# A nanobody against a Methanosarcina cell surface protein

A lysine sits on a loop of our target, right beside a leucine: a positive charge next to a greasy patch. The target is a cell surface protein from Methanosarcina siciliae, possibly just one domain of it.

Here is the target: MNNITKLYLYLICQSAIYMYDLSAEPIKPRDSFTSNATSGKSPLTVLFTDTSTGGTPTNWYWDFGDGIHSKHAQTATHTFLKAGEYTVSLTVTNAAGSDTKTVKGCIKLSE

And here is the starting nanobody: QVQLQESGGGLVQAGGSLRLSCAASGRTSSIYIVGWFRQAPGTEREFVAAIRLSDDSPYYADSVKGRFTISIDKAKNTVYLQMNSLKPEDTAVYYCAAAVRGSPSNGLDYWGQGTQVTVSS

Folding the sequences together gives this model.
Amino acid sequence: MNNITKLYLYLICQSAIYMYDLSAEPIKPRDSFTSNATSGKSPLTVLFTDTSTGGTPTNWYWDFGDGIHSKHAQTATHTFLKAGEYTVSLTVTNAAGSDTKTVKGCIKLSE
Amino acid sequence: QVQLQESGGGLVQAGGSLRLSCAASGRTSSIYIVGWFRQAPGTEREFVAAIRLSDDSPYYADSVKGRFTISIDKAKNTVYLQMNSLKPEDTAVYYCAAAVRGSPSNGLDYWGQGTQVTVSS
């Protein structure tokens, strides 16, 4: 729940609600993420963190490139089991749109 | 080719324990990682635990750390998942999977058929 929504509920009896609701237009997020590791022996558990800028995301979709599952969370802990190179992507979304960042070879694991 | 067979699933009350077994047969010498995954209806399959066979190093999802223990009996080619302090949220079909050396894909190479675990409150 954003601060505009909370203010809207607080002021609903003040008849000025429409003016507060329009104080800012949402903007599209600009996708960015970090990880706490990029290489090692398999298996490896990696923490990924959304560092997107611009508009605040309301949805997150991670693809870790291993086909096992994808997560819908602002931060994600994922265990890469098999040796290989993994392409990781994050898609962030709000009412104004979506942005995707893809990092080829983001995680490189040896046996 | 490797064949994996899970066993040990069943119904248990919350707070109880179960031990799952994953028996491997066929060309097992190429296996270097065995893992456990679970899937509840309407959810994505999720990682539970894995063991690296070179040094028996265990790996756990955060949701099961301290409650589940993975181990191996190499003479029997069998990996175990000891599940203690079970919660209703642990209810799922549990799958065993294995990675083999020299495989070109990023996904696990062999999967069992699954065993149902149901934890009642």
């Amino acid at each position: 729940m954003n601060n505009i929504t909370k203010l809207y509920l607080y002021l609903i009896c003040q008849s000025a609600i429409y003016m507060y609701d329009l104080s800012a237009e949402p903007i599209k997020p600009r996708d960015s993420f970090t990880s706490n590791a990029t290489s090692g022996k398999s298996p490896l558990t990696v923490l990924f963190t959304d560092t997107s800028t611009g508009g605040t995301p309301t949805n997150w979709y991670w693809d870790f490139g291993d086909g096992i599952h994808s997560k819908h969370a602002q931060t994600a802990t994922h265990t890469f089991l098999k040796a290989g190179e993994y392409t990781v992507s994050l898609t962030v979304t709000n009412a104004a749109g979506s942005d995707t960042k893809t990092v080829k070879g983001c995680i490189k694991l040896s046996e | 080719q490797v064949q994996l067979q899970e066993s040990g699933g069943g119904l248990v009350q919350a707070g109880g324990s179960l031990r799952l077994s994953c028996a491997a047969s066929g060309r097992t010498s190429s296996i270097y990682i065995v893992g456990w995954f679970r899937q509840a209806p309407g959810t994505e399959r999720e990682f539970v635990a894995a063991i690296r066979l070179s040094d028996d190093s265990p790996y756990y999802a955060d949701s099961v750390k301290g409650r589940f223990t993975i181990s191996i009996d190499k003479a029997k080619n069998t990996v175990y998942l000891q599940m203690n302090s079970l919660k209703p949220e642990d209810t799922a079909v549990y799958y065993c999977a294995a990675a083999v050396r020299g495989s070109p894909s990023n996904g696990l190479d062999y999967w069992g058929q699954g065993t149902q675990v149901t934890v009642s409150s």

Structures and outcomes alike are computed, with a model's verdict standing in for an assay. Numbering runs sequentially along each chain, without an antibody scheme.

That lysine is the target's Lys82. At the start, the nanobody's CDR3 loop meets it with hydrogen bonds and a salt bridge, while the framework rests against the target's Ile68, Thr79 and Leu81. CDR1 and CDR2 reach the target's Ser42 and Pro43. We compare each candidate with the working design, the best one so far.

## CDR3 and the target's Leu81 to Tyr86

We begin with L108F, in CDR3, where the leucine packs against the target's Leu81. The edit is predicted to be very harmful, and the model cannot place the nanobody with confidence. Both side chains are hydrophobic, so the trouble may be the ring's bulk and shape.

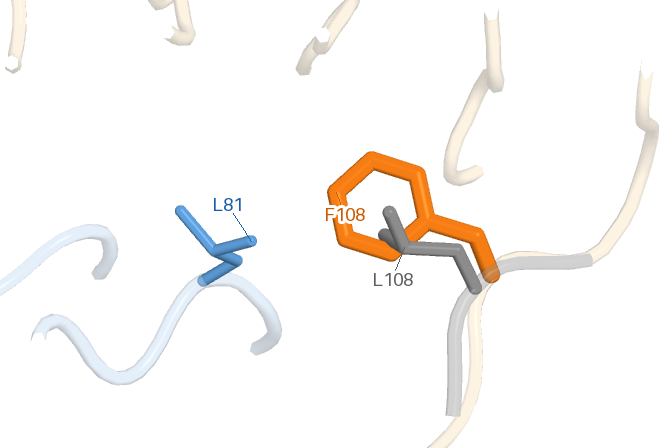
L108F beside the target's Leu81, with the old side chain gray, the new one orange and target residues blue. Here and below, any dashes link polar atoms that lie close in one sampled model; the text goes by what most predictions agree on, which may be fewer bonds.

Next is N106L. This CDR3 asparagine hydrogen-bonds to the backbone of the target's Glu85 and lies against its Tyr86. The candidate comes out ahead in the prediction and becomes the working design. Leucine gives up the bond and packs against Gly84 and Tyr86, which suggests that nonpolar contact is worth more here. Elsewhere, the binder's Glu44 gains the target's Lys71, while CDR1 lets go of its Ser42, Ala83 and Glu111.

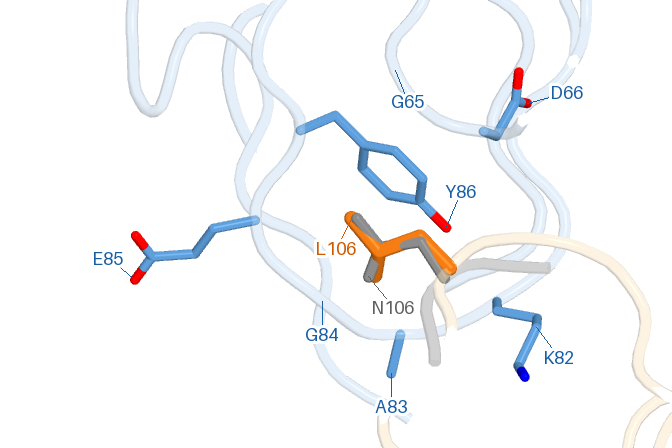
N106L near the target's Gly84, Glu85 and Tyr86.

Now take R101S, at a CDR3 arginine that only grazes the target's Glu111. The calculation strongly disfavors it. Serine finds no lasting partner, the nanobody shifts, and its Ile33 loses contact with the target's Leu81. So faint an original contact hardly explains so large a drop.

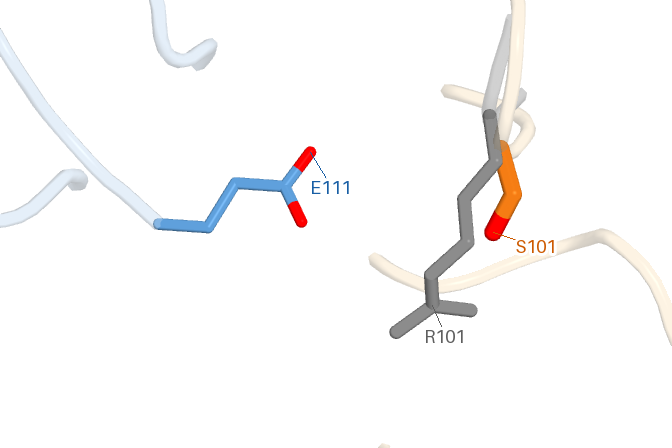
R101S with the target's Glu111.

L106V shortens the leucine lying against the target's Gly84 and Tyr86. This candidate underperforms in silico, and we keep leucine. Valine holds Tyr86 but misses Gly84, and several contacts elsewhere revert to the starting pattern. Hydrophobic character alone seems insufficient; reach probably matters too.

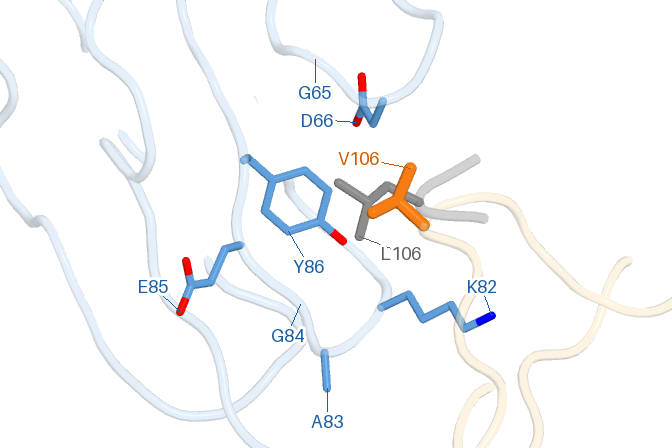
L106V near the target's Gly84 and Tyr86.

## The CDR loops around the target's Ser42 and Lys82

In CDR2, R52I replaces an arginine that hydrogen-bonds to the backbone of the target's Ser42, close to the like charge of its Lys41. By the model, this candidate is much less likely to bind. No reliable docking emerges. Any relief from repulsion may be outweighed by losing the bond, which isoleucine's side chain cannot make.

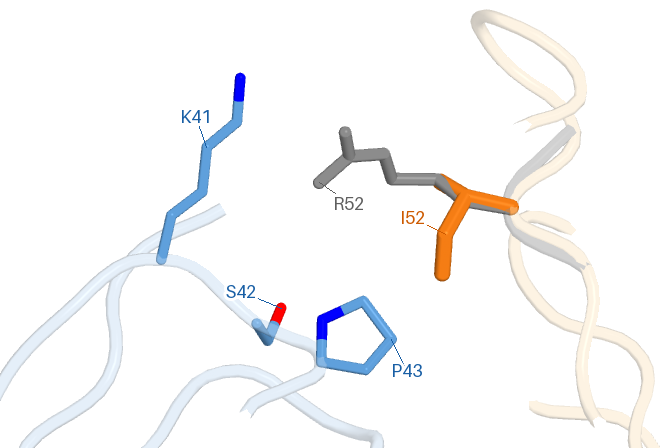
R52I, overlaid on the earlier pose, with the target's Lys41, Ser42 and Pro43.

Consider I31T/R101S/G102K. Ile31 in CDR1 and Gly102 in CDR3 have no stable partners, and Arg101 skims the target's Glu111. The combination outperforms the working design in silico and takes its place.

The nanobody settles differently. Ser101 makes a backbone hydrogen bond with the target's Lys82, Lys102 brushes Lys82 and Ala83, and Thr31 stays free. The binder's Tyr59 gains packing on the target's Leu44 and hydrogen bonds to its Thr45, while the binder's Phe37 and Ala50 leave Leu81, and its Ala99 leaves Lys82. The new seating may explain the gain, but we cannot credit any single edit. Notice how much context matters: R101S alone was strongly disfavored.

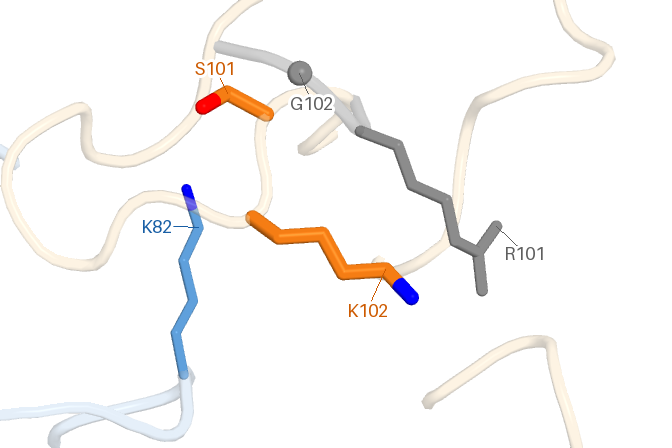
R101S/G102K at the target's Lys82, with the old binder overlaid on the new pose.

From this design comes Y32Q/S103E/G107E. Tyr32 leans on the target's Lys82, Ser103 and Gly107 make backbone hydrogen bonds with that lysine, and Gly107 also pairs backbone to backbone with the target's Asp66. The candidate falls far behind in the prediction, with no dependable pose. Glutamates might seem suited to a lysine, but they could disturb the loop's shape or repel Asp66.

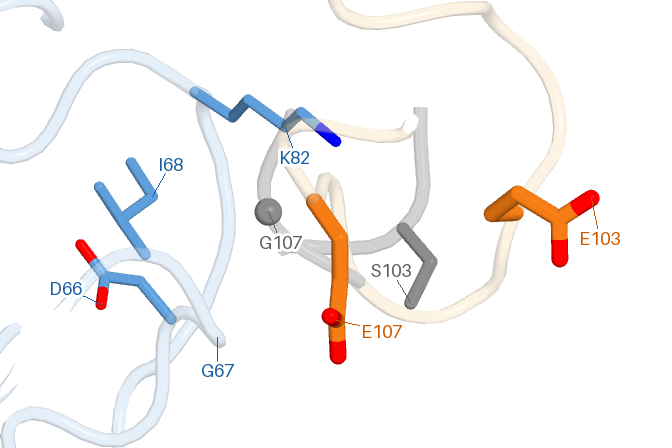
G107E and S103E, overlaid on the earlier pose, near the target's Asp66 and Lys82.

## The target's Ile68, Leu81 and neighboring loops

In I33Y/S103R/L108S, Ile33 starts against the target's Leu81, Ser103 bonds with its Lys82, and Leu108 covers its Ile68 and Leu81. The set is predicted to be very harmful, and the complex becomes uncertain. Serine would strip away hydrophobic cover, and arginine would bring positive charge toward Lys82, though we cannot separate these effects.

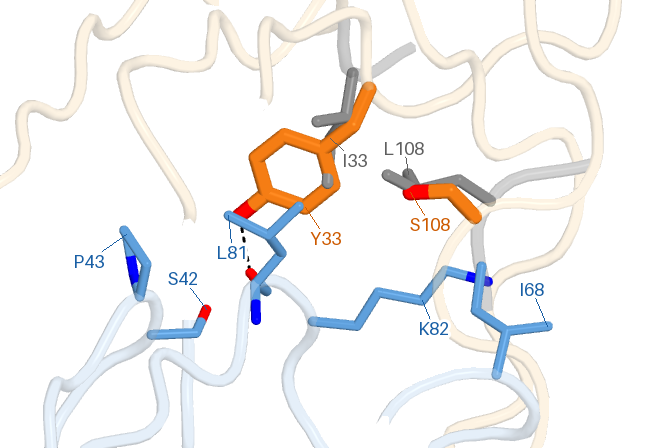
I33Y and L108S around the target's Pro43, Ile68 and Leu81.

K102L/P104L/L108Q stays within CDR3. Lys102 lightly touches the target's Lys82 and Ala83, Pro104 now lies against its Gly84 and Tyr86, and Leu108 against its Ile68 and Leu81. The calculation disfavors this heavily and offers no trustworthy arrangement. Losing proline's rigidity could contribute, as could putting a polar amide on a greasy patch.

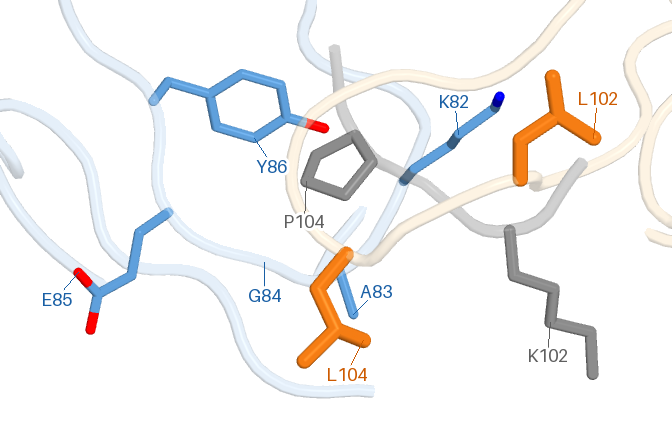
P104L and K102L, overlaid on the earlier pose, beside the target's Lys82 to Tyr86.

L106G removes a side chain that, in the current pose, only brushes the target's Asp66 and Lys82. The result underperforms badly in silico. Glycine keeps faint contact with both and with Gly65, while the binder's Tyr59 loses the target's Leu44. These contacts explain little; perhaps glycine leaves CDR3 too flexible.

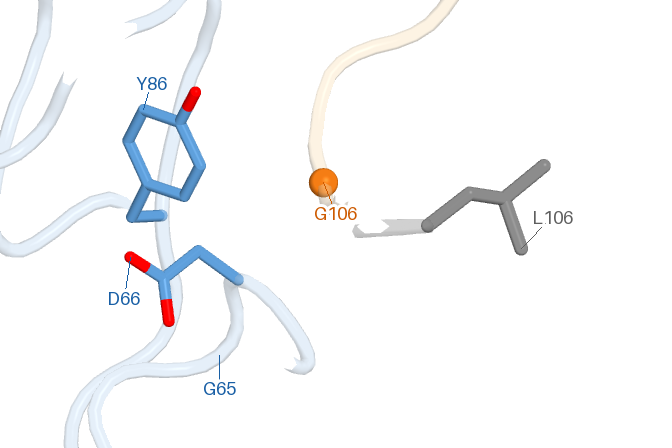
L106G near the target's Gly65, Asp66 and Tyr86.

## CDR2 and CDR3, from the target's Thr45 to Tyr86

We turn to R52F/Y59R/S101T. Arg52 now just skims the target's Ser42 and Pro43. Tyr59 packs against the target's Pro43, Leu44 and Thr79 and hydrogen-bonds to both the backbone and side chain of its Thr45. Ser101 bonds with its Lys82.

The model rates this candidate far less likely to bind. Phe52 reaches Pro43 and Leu81, but Arg59 keeps only Pro43, Thr101 has no steady partner, and the binder's Gly107 loses the target's Asp66. New contacts, including a salt bridge from the binder's Asp109 to Lys82, apparently cannot make up for the lost ones.

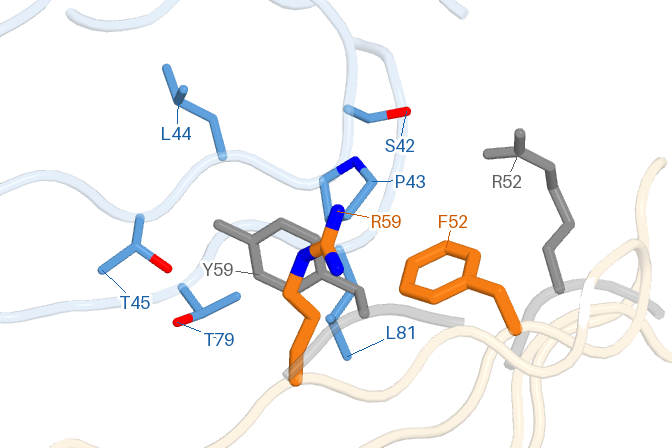
Y59R and R52F with the target's Pro43, Leu44, Thr45, Thr79 and Leu81.

Y59S/P104E/G107F changes the tyrosine spanning the target's Pro43 to Thr45 and Thr79, the proline on its Gly84 and Tyr86, and the glycine bonded to its Asp66 and Lys82. It finishes far behind in the prediction, without a credible pose. Serine retains a hydroxyl but lacks tyrosine's reach, one of several possible causes.

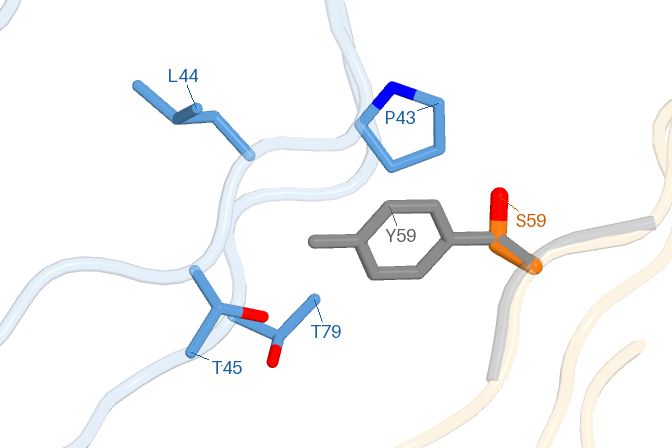
Y59S, overlaid on the earlier pose, with the target's Pro43, Leu44, Thr45 and Thr79.

With P104R/S105D/G107A, we change that same proline and glycine, plus a serine that grazes the target's Gly65, Asp66 and Gly67. The calculation comes down hard against it and finds no convincing placement. Aspartate near Asp66 could be repelled, and replacing proline and glycine may reshape the loop.

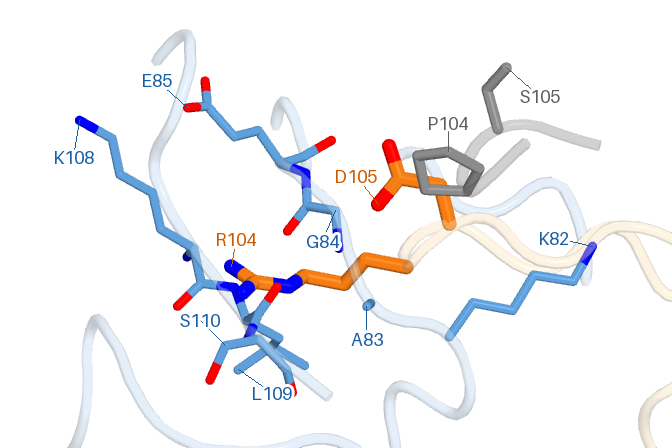
P104R and S105D, overlaid on the earlier pose, near the target's Lys82, Gly84, Glu85 and Lys108.

Then comes P104D/L106N/G107Y. Pro104 rests on the target's Gly84 and Tyr86, Leu106 is in light contact with its Asp66 and Lys82, and Gly107 bonds to both of those. The predicted harm is large.

Asp104 has no stable contact, and Asn106 recovers its starting partners, the target's Glu85 and Tyr86. Tyr107 packs against Asp66 and Gly67 and keeps the bond to Lys82, but the backbone pairing with Asp66 goes. The nanobody shifts, and its Tyr59 loses the target's Leu44 and Thr45. Changes in CDR3 thus seem able to unseat CDR2.

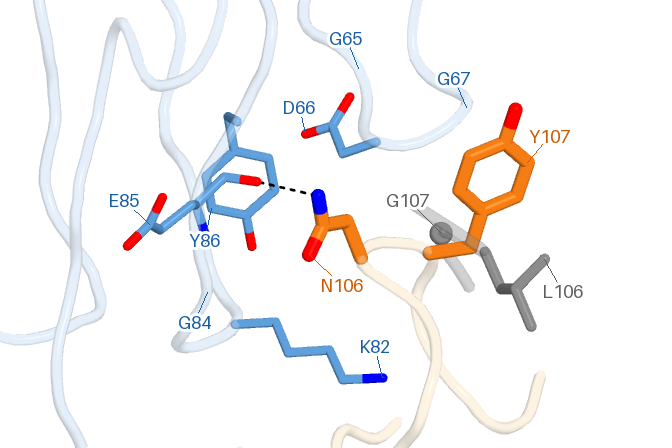
G107Y and L106N among the target's Asp66, Gly67, Lys82, Glu85 and Tyr86.

## Along the target's Pro43, Asp66 and Leu81

I33V/S105Q/G107S trims the isoleucine on the target's Leu81, lengthens the serine near its Gly65 to Gly67, and adds a side chain to the glycine bonded to its Asp66 and Lys82. In silico, it underperforms by a wide margin, and its docking is unresolved. Even serine may hinder the close backbone approach at 107, though the other edits share suspicion.

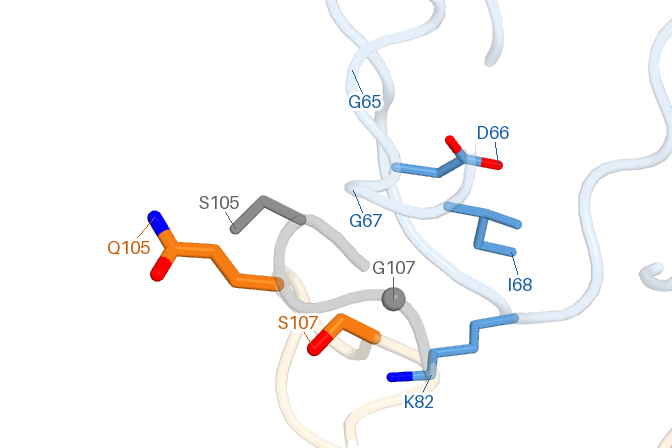
G107S and S105Q, overlaid on the earlier pose, beside the target's Gly65 to Ile68 and Lys82.

In I33G/S101T/G107R, the affected contacts are Ile33's packing on the target's Leu81, Ser101's bond with its Lys82, and Gly107's bonds to its Asp66 and Lys82. Binding is modelled as much less likely, with no well-defined complex. Glycine would leave Leu81 less covered, and arginine could crowd or repel Lys82.

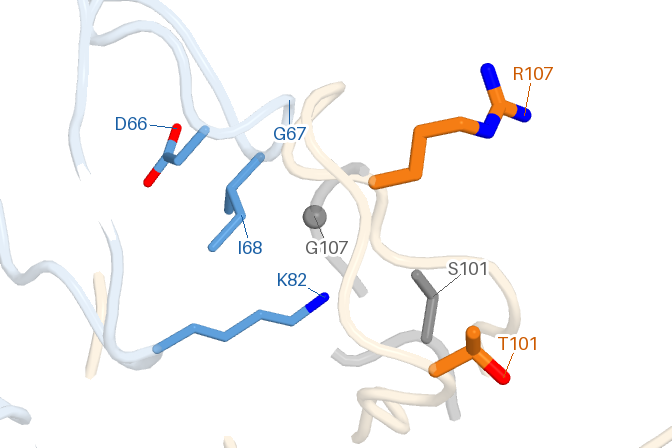
G107R and S101T, overlaid on the earlier pose, near the target's Asp66 and Lys82.

Y59A changes only the CDR2 tyrosine, with its packing on the target's Pro43, Leu44 and Thr79 and its bonds to Thr45. The calculation strongly disfavors the edit. Alanine retains just Pro43, and no changes appear elsewhere. That points directly to the tyrosine's value, although it does not separate the ring from the hydroxyl.

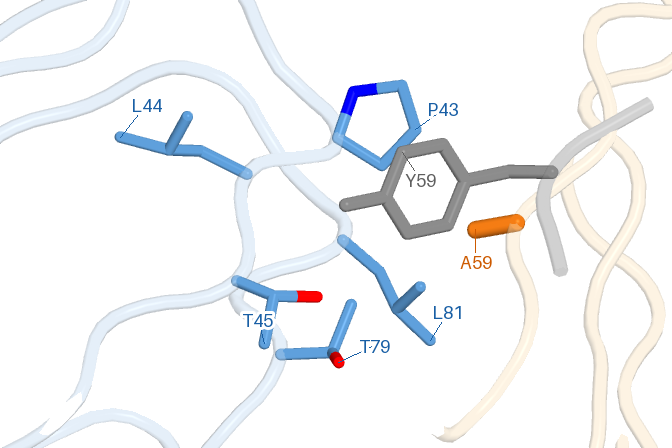
Y59A with the target's Pro43, Leu44, Thr45 and Thr79.

P104L/S105Y/G107S replaces the proline against the target's Gly84 and Tyr86, the serine skimming its Gly65 to Gly67, and the glycine bonded to its Asp66 and Lys82. This candidate comes out far behind in the prediction and yields no secure pose. Added bulk and altered backbone preferences could both spoil the loop's fit.

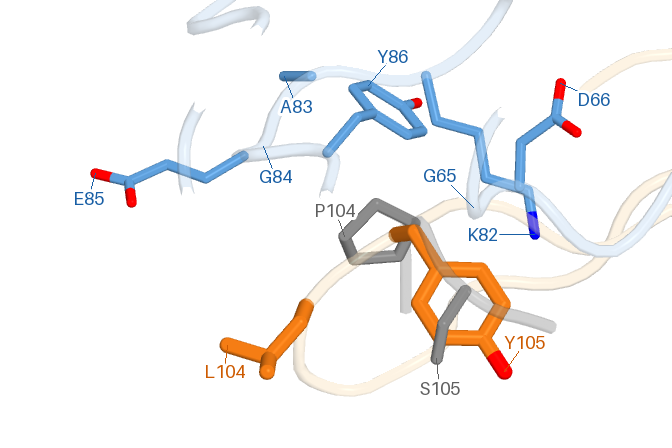
P104L and S105Y, overlaid on the earlier pose, near the target's Asp66, Lys82, Gly84 and Tyr86.

## The whole interface

The best design overall carries I31T/R101S/G102K/N106L: QVQLQESGGGLVQAGGSLRLSCAASGRTSSTYIVGWFRQAPGTEREFVAAIRLSDDSPYYADSVKGRFTISIDKAKNTVYLQMNSLKPEDTAVYYCAAAVSKSPSLGLDYWGQGTQVTVSS

It comes out far ahead of the start in the prediction, with moderate confidence in the modelled interface.

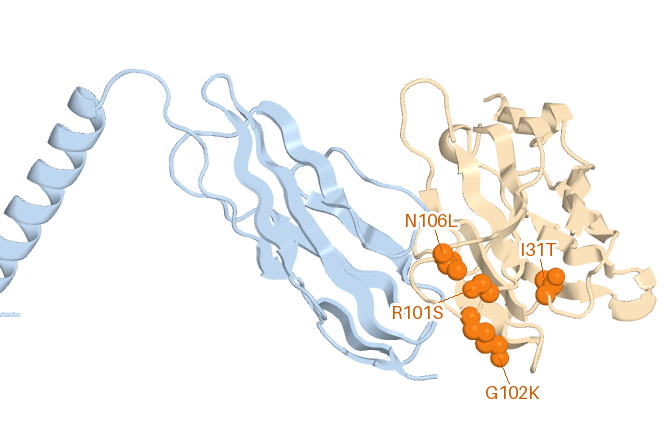
The final complex, with the target pale blue, the binder pale orange and side chains that differ from the start as orange spheres.

So what does this target want? At its Lys82, the predictions favor a CDR3 that offers backbone hydrogen bonds, from Ser101, Ser103 and Gly107, with the binder's Tyr32 packed alongside. Gly107 also pairs with the target's Asp66, and Pro104 covers its Gly84 and Tyr86. Every candidate replacing that glycine or proline falls far behind, though always with other edits present. At binder position 106, leucine is favored over asparagine, valine and glycine.

The target's Ile68, Thr79 and Leu81 take hydrophobic partners: the binder's Ile33, Phe37, Phe47 and Leu108, with leucine preferred to phenylalanine at 108. On one flank, the binder's Glu44 meets the target's Lys71 and His72. On the other, the calculation favors tyrosine at binder position 59, packing against the target's Pro43 and Leu44 while hydrogen-bonding to its Thr45.

The predictions argue against shrinking that tyrosine, swapping the binder's Arg52 for a hydrophobic residue, or loading CDR3 positions 103 to 107 with charges and rings. They favor keeping the loop's close backbone fit around Lys82, with the hydrophobic packing and Tyr59 holding on either side.